Side-chain swaps in a minibinder against a Nocardia NTF2 family protein

The target was a nuclear transport factor 2 family protein from Nocardia, possibly a single domain of it. Its site was a largely helical surface where acidic side chains and arginines lay beside a loop phenylalanine and exposed alanines.

Target sequence: MSEPERTRHLYADLQHFYAAQMRLLDDGFAEEWAATFEPDGSLVQSHRSSARKGRADIADGLRRTVERLRASGTVRRHWIGNITIENDSAAADVIHTRYYALIVESDGEQAPRVHLSADIRDQLVPDRHTWLVRERTITHDPVPTTTPGK

Starting binder, 64 residues in three helices: MNEELLKEAEALRDALIALGDIKDAQGGKFTPEQRKAYVETFEAYVKLAAEIGMDKVVEYLKSR

Modelled complex:
Amino acid sequence: MSEPERTRHLYADLQHFYAAQMRLLDDGFAEEWAATFEPDGSLVQSHRSSARKGRADIADGLRRTVERLRASGTVRRHWIGNITIENDSAAADVIHTRYYALIVESDGEQAPRVHLSADIRDQLVPDRHTWLVRERTITHDPVPTTTPGK
Amino acid sequence: MNEELLKEAEALRDALIALGDIKDAQGGKFTPEQRKAYVETFEAYVKLAAEIGMDKVVEYLKSR
Repeated sequence: MSEPERTRHLYADLQHFYAAQMRLLDDGFAEEWAATFEPDGSLVQSHRSSARKGRADIADGLRRTVERLRASGTVRRHWIGNITIENDSAAADVIHTRYYALIVESDGEQAPRVHLSADIRDQLVPDRHTWLVRERTITHDPVPTTTPGK
Repeated sequence: MNEELLKEAEALRDALIALGDIKDAQGGKFTPEQRKAYVETFEAYVKLAAEIGMDKVVEYLKSR
């Protein structure tokens, strides 16, 4: 397989990985979504004071979100794009990616709305035919001013 | 055959959810014994789900 062919295959496989992962997230499969992280993987979010570390903590975070969304009758979808492979010269097989995310919410009462916009960076480790997230760093774009840190 | 494995996967997943509920009820922390059980159960779930195919497990859970 030529080098350009290998690059196209890698990018396509990454897009499929992310599509499946975001569907788990949007459908509220918290344990299955956490399983796409390494057992001790971390999820760093700019609006939180501390990272979620390990599958238990990561799954717990999504489960709490699912509970809130169910209580409000809200459907949430993560749309991602502008995915780039940001390989560096490090010798590891770790793949570094960067992409944008839009979280769109619908509650049946109003038109669908963009809830959040984010810039995301991942460290991906090969696992069998796919990847596991070692670390995900989410930087949320600015939102209308509220009382911070209450 | 494959349905038997799916039922086993669902049982492991239900155990994870139940442990999480216990954690929440007791102030958000596992005891050392509960943490060990949670980690072991999660590893068993992931191993079985990989054997079946995670997409098939999710499809099964949706039908429930």

From the binder's first helix, R13 formed salt bridges with target E31 and E32, L16 rested against E31, and D24 paired with target R64 while lying near the like-charged D60. From the second, Y38 touched target A56, F42 covered E31, A35 and R55, E43 paired with R55, and Y45 hydrogen-bonded to E32. From the third, M54 met target E32, V58, L61 and K62 gathered around F29, and K62 also paired with D27.

All structures and outcomes here were computed by comparing predicted interfaces, and none was measured. Each variant was built on the best design up to that point, called the reference. Swaps always name binder residues.

1. I17K replaced a first-helix isoleucine that grazed target E31. There was reason to expect weaker binding from this swap. The lysine found no lasting partner despite the nearby acid, although binder F42 and V46 picked up contacts with target A59 and A35. A branched hydrophobic side chain may have suited this edge better than a flexible charged one.

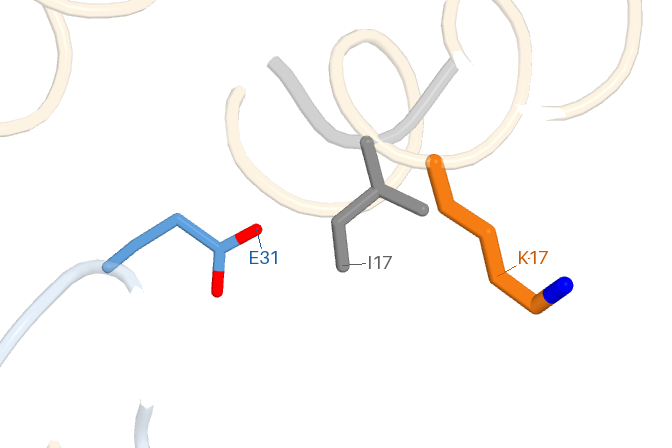
I17K beside target E31, with the old side chain in gray, the new one in orange and target residues in blue. Each close-up shows one of several predicted models, with close polar atoms joined by dashes; the description keeps to bonds found in a majority of the models.

2. V58M lengthened a third-helix valine that lay against target L24 and F29. Benchmarked against the reference, the variant ranked far lower for predicted binding. The model could not place the binder with confidence. Methionine may have been too long for the space beside F29.

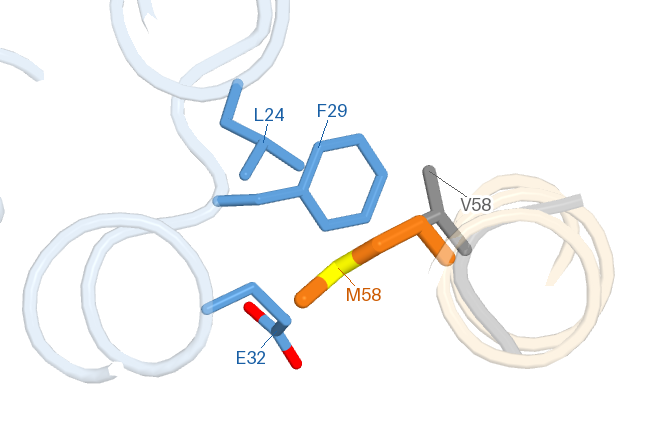
V58M laid onto the earlier design's pose, with target L24, F29 and E32.

3. K23P and F42K changed a first-helix lysine that brushed target D60 and the phenylalanine covering E31, A35 and R55. The predicted binding call was a large loss, and no reliable pose emerged. Proline could have disrupted the helix, and lysine could have brought a charge into a nonpolar contact beside R55, but their effects could not be separated.

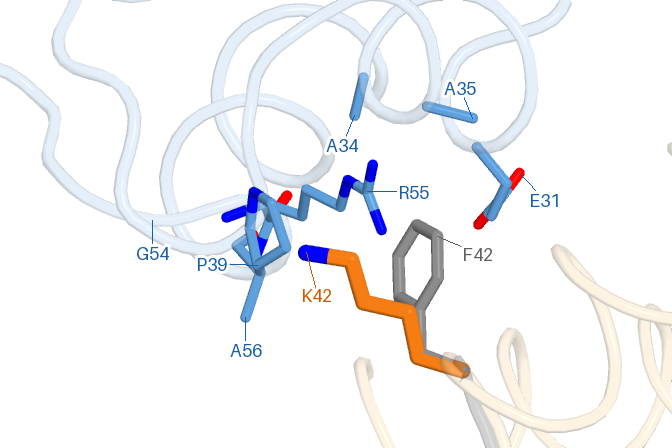
F42K laid onto the earlier design's pose, with target residues including E31, A35 and R55.

4. I17V and F42Y shortened the isoleucine near target E31 and added a hydroxyl to the ring over E31, A35 and R55. Much weaker binding was expected of this pair. The binder docked differently, with V17 against target R128 and Y42 against L10, D13 and W131, hydrogen-bonding to D13. The original site may have lacked room for the hydroxyl, though I17V could also have contributed.

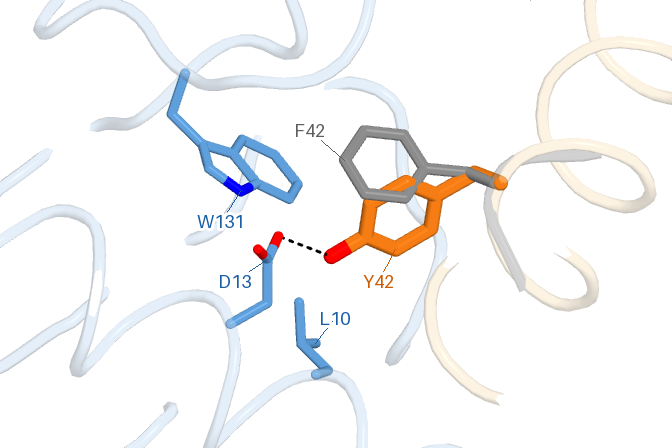
F42Y with target L10, D13 and W131, the old binder laid onto the new pose.

5. V39K put a charge on a second-helix position that had no lasting contact with the target. The variant ranked above the reference for predicted binding and took its place, so K39 was carried forward. The lysine had no steady partner either, and contacts did not explain the gain. Lysine's greater helix propensity, or a general attraction to the acidic target, might have helped.

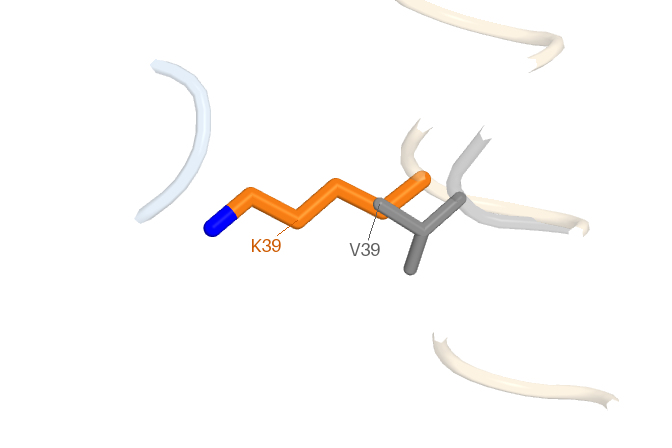
V39K, with no target residue close enough to be drawn.

6. E43A removed the second-helix glutamate that paired with target R55. The predicted binding call was essentially unchanged, and the reference stayed. The alanine made no persistent contact, and the binder adopted another pose. The tie therefore said little about the salt bridge's worth in the original arrangement.

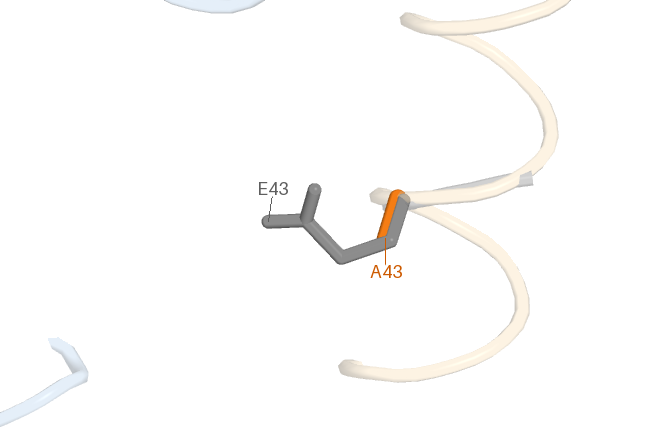
E43A, the old binder laid onto the new pose, with no target residue close enough to be drawn.

7. R13S and F42N replaced the arginine bridging target E31 and E32 and the ring that now covered E31, A34, A35 and R55. There was reason to expect far weaker binding. No dependable pose was found. Small polar side chains probably could not supply the lost charge or nonpolar surface, although this variant did not show which loss mattered more.

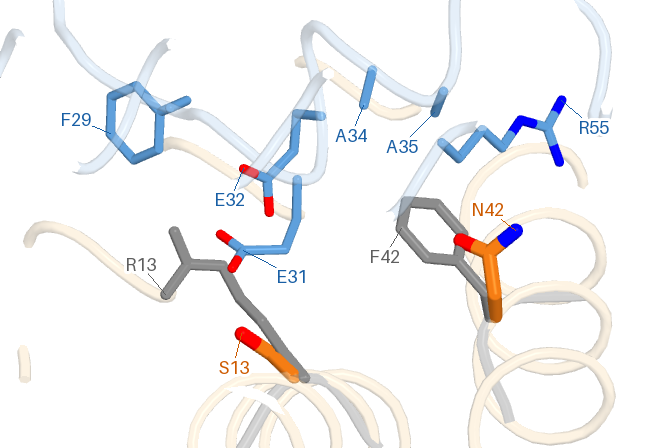
R13S and F42N laid onto the earlier design's pose, with target F29, E31, E32, A34, A35 and R55.

8. E43K reversed the charge of the glutamate paired with target R55. The variant ranked level with the reference for predicted binding and was not kept. The binder again changed pose, with K43 lying against target R6. Since alanine had also moved it, E43 may have helped select the pose without being needed for a comparable ranking.

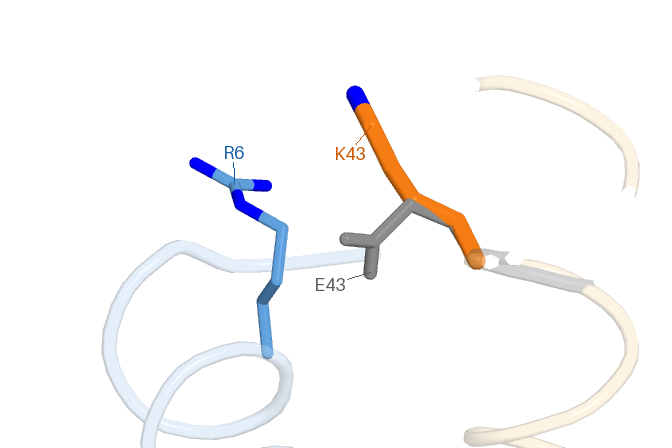
E43K with target R6, the old binder laid onto the new pose.

9. R13N changed only the arginine that paired with target E31 and E32 and lay along E32. The predicted binding call fell far below the reference, and the binder's placement became uncertain. Asparagine could still donate hydrogen bonds, so the result suggested that the acidic pair needed arginine's charge, its reach or both.

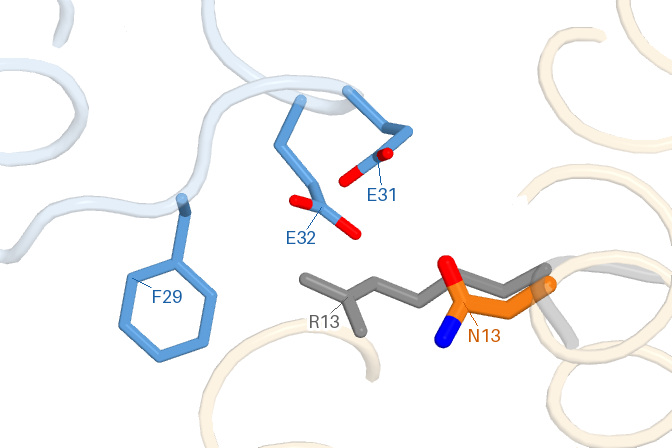
R13N laid onto the earlier design's pose, with target F29, E31 and E32.

10. I17P and Y45F altered the isoleucine that skimmed target E31 and R63 and the tyrosine hydrogen-bonded to E32. Binding was expected to be much weaker. P17 kept the light contacts and F45 still leaned on E32, but the hydrogen bond was gone, as were the salt bridges from binder R13 to target E31 and binder E43 to target R55. A proline one turn from R13 may have distorted the helix, though the missing hydroxyl was also a plausible cause.

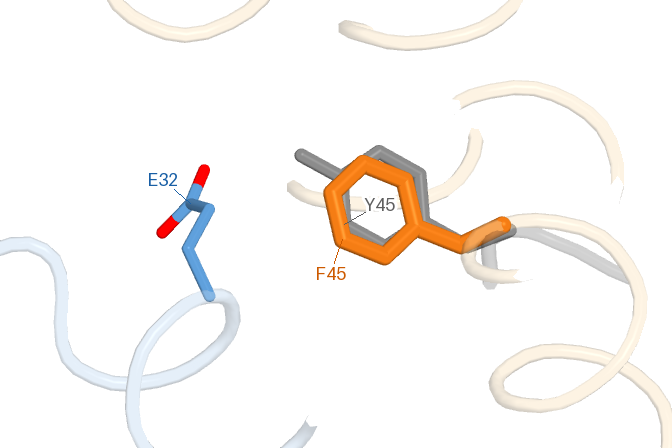
Y45F beside target E32.

11. L61Y put an aromatic ring in place of a third-helix leucine resting on target F29. Benchmarked against the reference, it ranked about equally for predicted binding and was not adopted. Y61 kept F29 and reached E32, while binder K23 paired with target D57 and binder F30 met target A56. The position seemed to have room for a ring, but the added contacts brought no clear benefit.

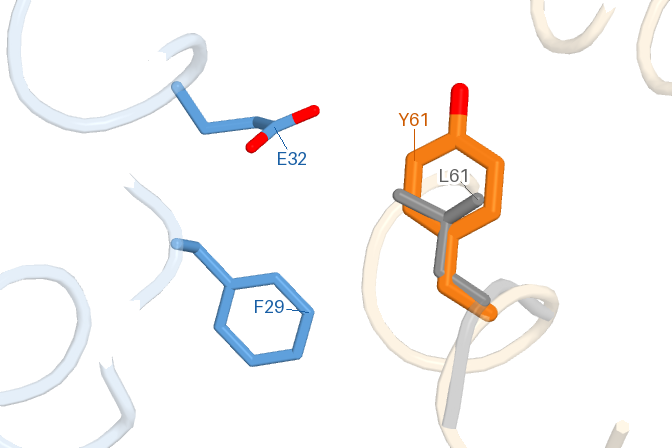
L61Y beside target F29 and E32.

12. A9V and V58I enlarged a first-helix alanine with no steady target contact and the valine against target F29. The predicted binding call was about the same, so the reference remained. V9 stayed clear of the target, but the pose changed and I58 lay on target H16. Taken with V58M, this hinted that the original pose had little spare room at position 58, although A9V might have played a part.

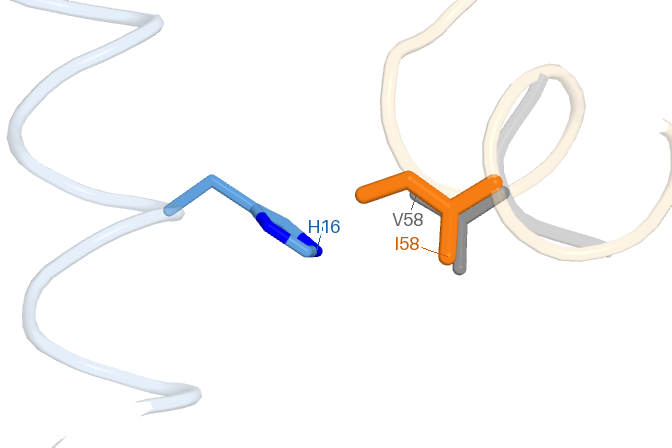
V58I with target H16, the old binder laid onto the new pose.

13. E8R and R35K changed positions in the first and second helices, neither in regular contact with the target. There was reason to expect stronger binding, and both swaps joined K39 in the new reference. Neither new side chain gained a steady partner. Elsewhere, binder K23 paired with target D57, and binder E43 lost its bridge to target R55. The more positive net charge may have suited the acidic site, but neither swap was tested alone.

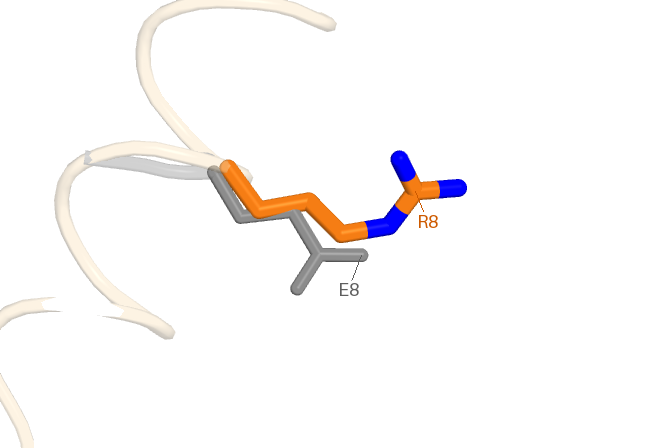
E8R, with no target residue close enough to be drawn.

14. E43A and V46A trimmed the glutamate, now without a steady partner, and a second-helix valine that lightly touched target A35 and R55. The variant ranked lower than the reference for predicted binding. In a different pose, A43 grazed target M1 and R6, and A46 sat on H9. The move echoed the earlier swaps at position 43, but the loss could not be assigned to either change.

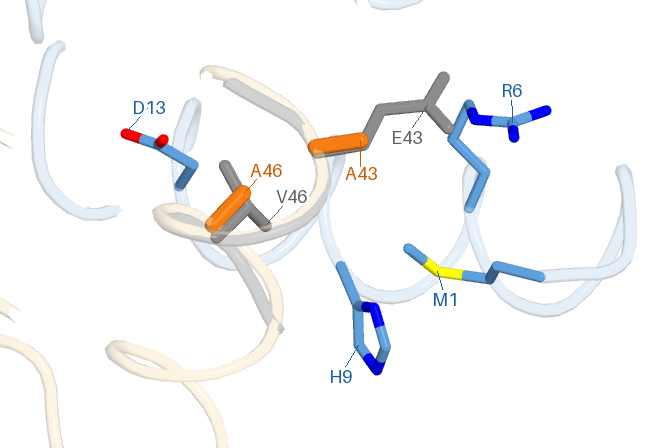
E43A and V46A with target M1, R6, H9 and D13, the old binder laid onto the new pose.

15. D14S removed a first-helix acid that had no lasting target contact. The predicted binding call matched the reference, and the swap was left behind. The serine also lacked a partner, while binder K39 formed a salt bridge with target D40. Making the binder less negative was apparently not enough in itself.

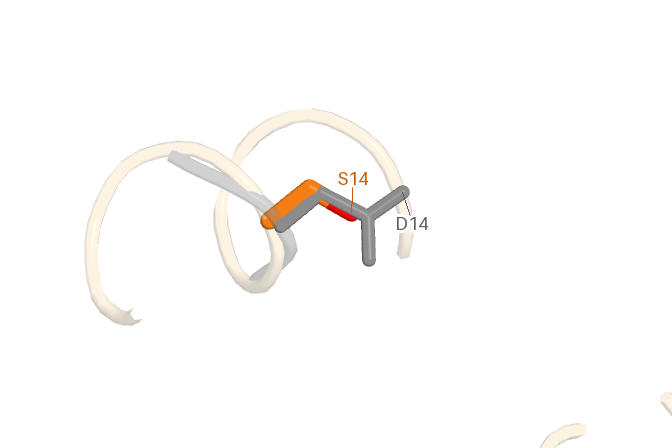
D14S, with no target residue close enough to be drawn.

16. D14S and V46A combined that swap away from the interface with shortening of the valine at the edge of target A35 and R55. Binding was expected to be neither stronger nor weaker, and the reference held. S14 remained free and A46 kept the light contacts, though binder K23 lost its bridge to target D57. Alanine thus seemed tolerable at position 46, which suggested that the loss in variant 14 involved E43A.

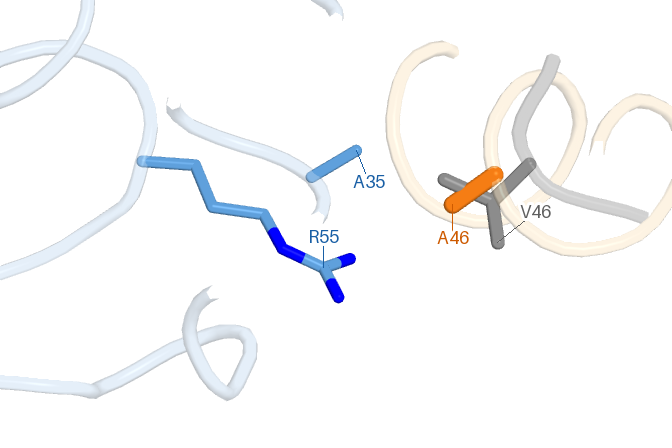
V46A beside target A35 and R55.

17. K39V and E43A restored the starting valine and removed the glutamate, at positions with no steady target contact in the reference. The variant ranked far lower for predicted binding and yielded no trustworthy pose. Lost contacts offered no explanation. The result fitted the earlier benefit of K39, but E43A, which had moved the binder before, may have shared responsibility.

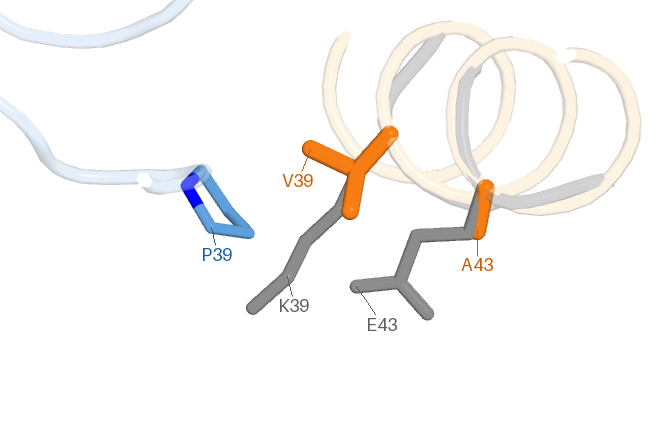
K39V and E43A laid onto the earlier design's pose, with target P39.

18. R13E reversed the charge of the arginine bridging target E31 and E32. The predicted binding call was much weaker, and the model settled on no convincing placement. Glutamate would probably have been repelled by both acids. As with serine and asparagine, the long positive side chain was missing.

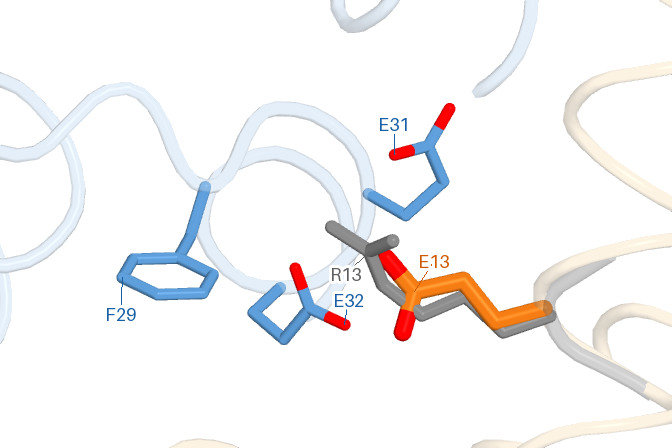
R13E laid onto the earlier design's pose, with target F29, E31 and E32.

19. Y38M and V46E replaced the second-helix tyrosine resting on target A56 and the valine near A35 and R55. There was reason to expect a large drop in binding. The pose shifted, leaving M38 just touching target D60 and E46 paired with R55. Binder K23 paired with target D60 and binder F42 reached A56, but binder R13 left E31 and E32 and approached the like-charged R63. The new salt bridges probably could not offset that loss, and either swap could have caused the shift.

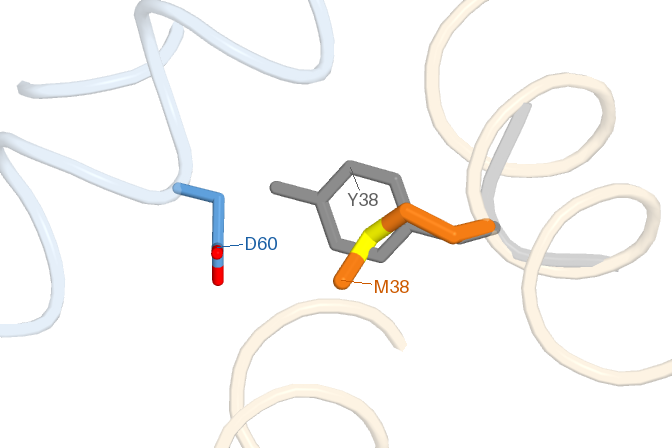
Y38M with target D60, the old binder laid onto the new pose.

The best design overall was variant 13, carrying E8R, R35K and V39K. It ranked far above the start for predicted binding, with a confidently modelled interface.

Final sequence: MNEELLKRAEALRDALIALGDIKDAQGGKFTPEQKKAYKETFEAYVKLAAEIGMDKVVEYLKSR

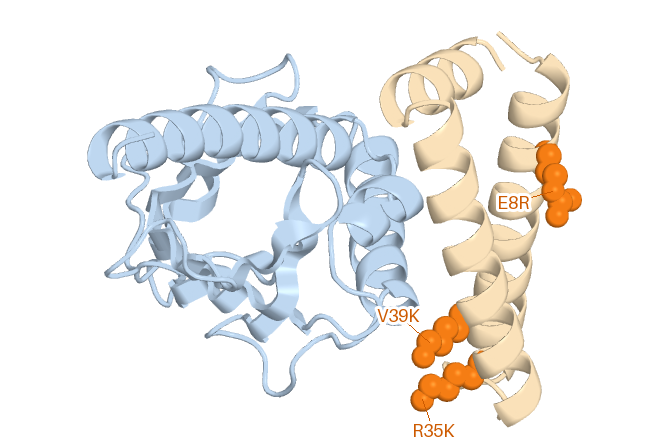
The final complex, with the target in pale blue, the binder in pale orange and side chains that differ from the start as orange spheres.

The predictions favored a long positive side chain at binder position 13, facing target E31 and E32, where even single swaps away from arginine were very costly. They also favored phenylalanine at 42 over target E31, A34, A35 and R55, tyrosine at 45 against E32, and tyrosine at 38 on A56, although these were only ever changed alongside other swaps. Target F29 was best met by a compact valine at 58, with leucine or tyrosine at 61. Binder L16, M54 and K62 added packing, and binder K23 and D24 paired with target D57 and R64, but none was tested alone.

The predicted gains came from positions without steady target contact, through lysine at 39 and the pairing of arginine at 8 with lysine at 35, for reasons that remained uncertain. The predictions argued against neutral or acidic residues at 13, methionine at 58, lysine at 17 and, less directly, proline within the first helix. They also favored keeping E43, since no variant that replaced it held the original pose.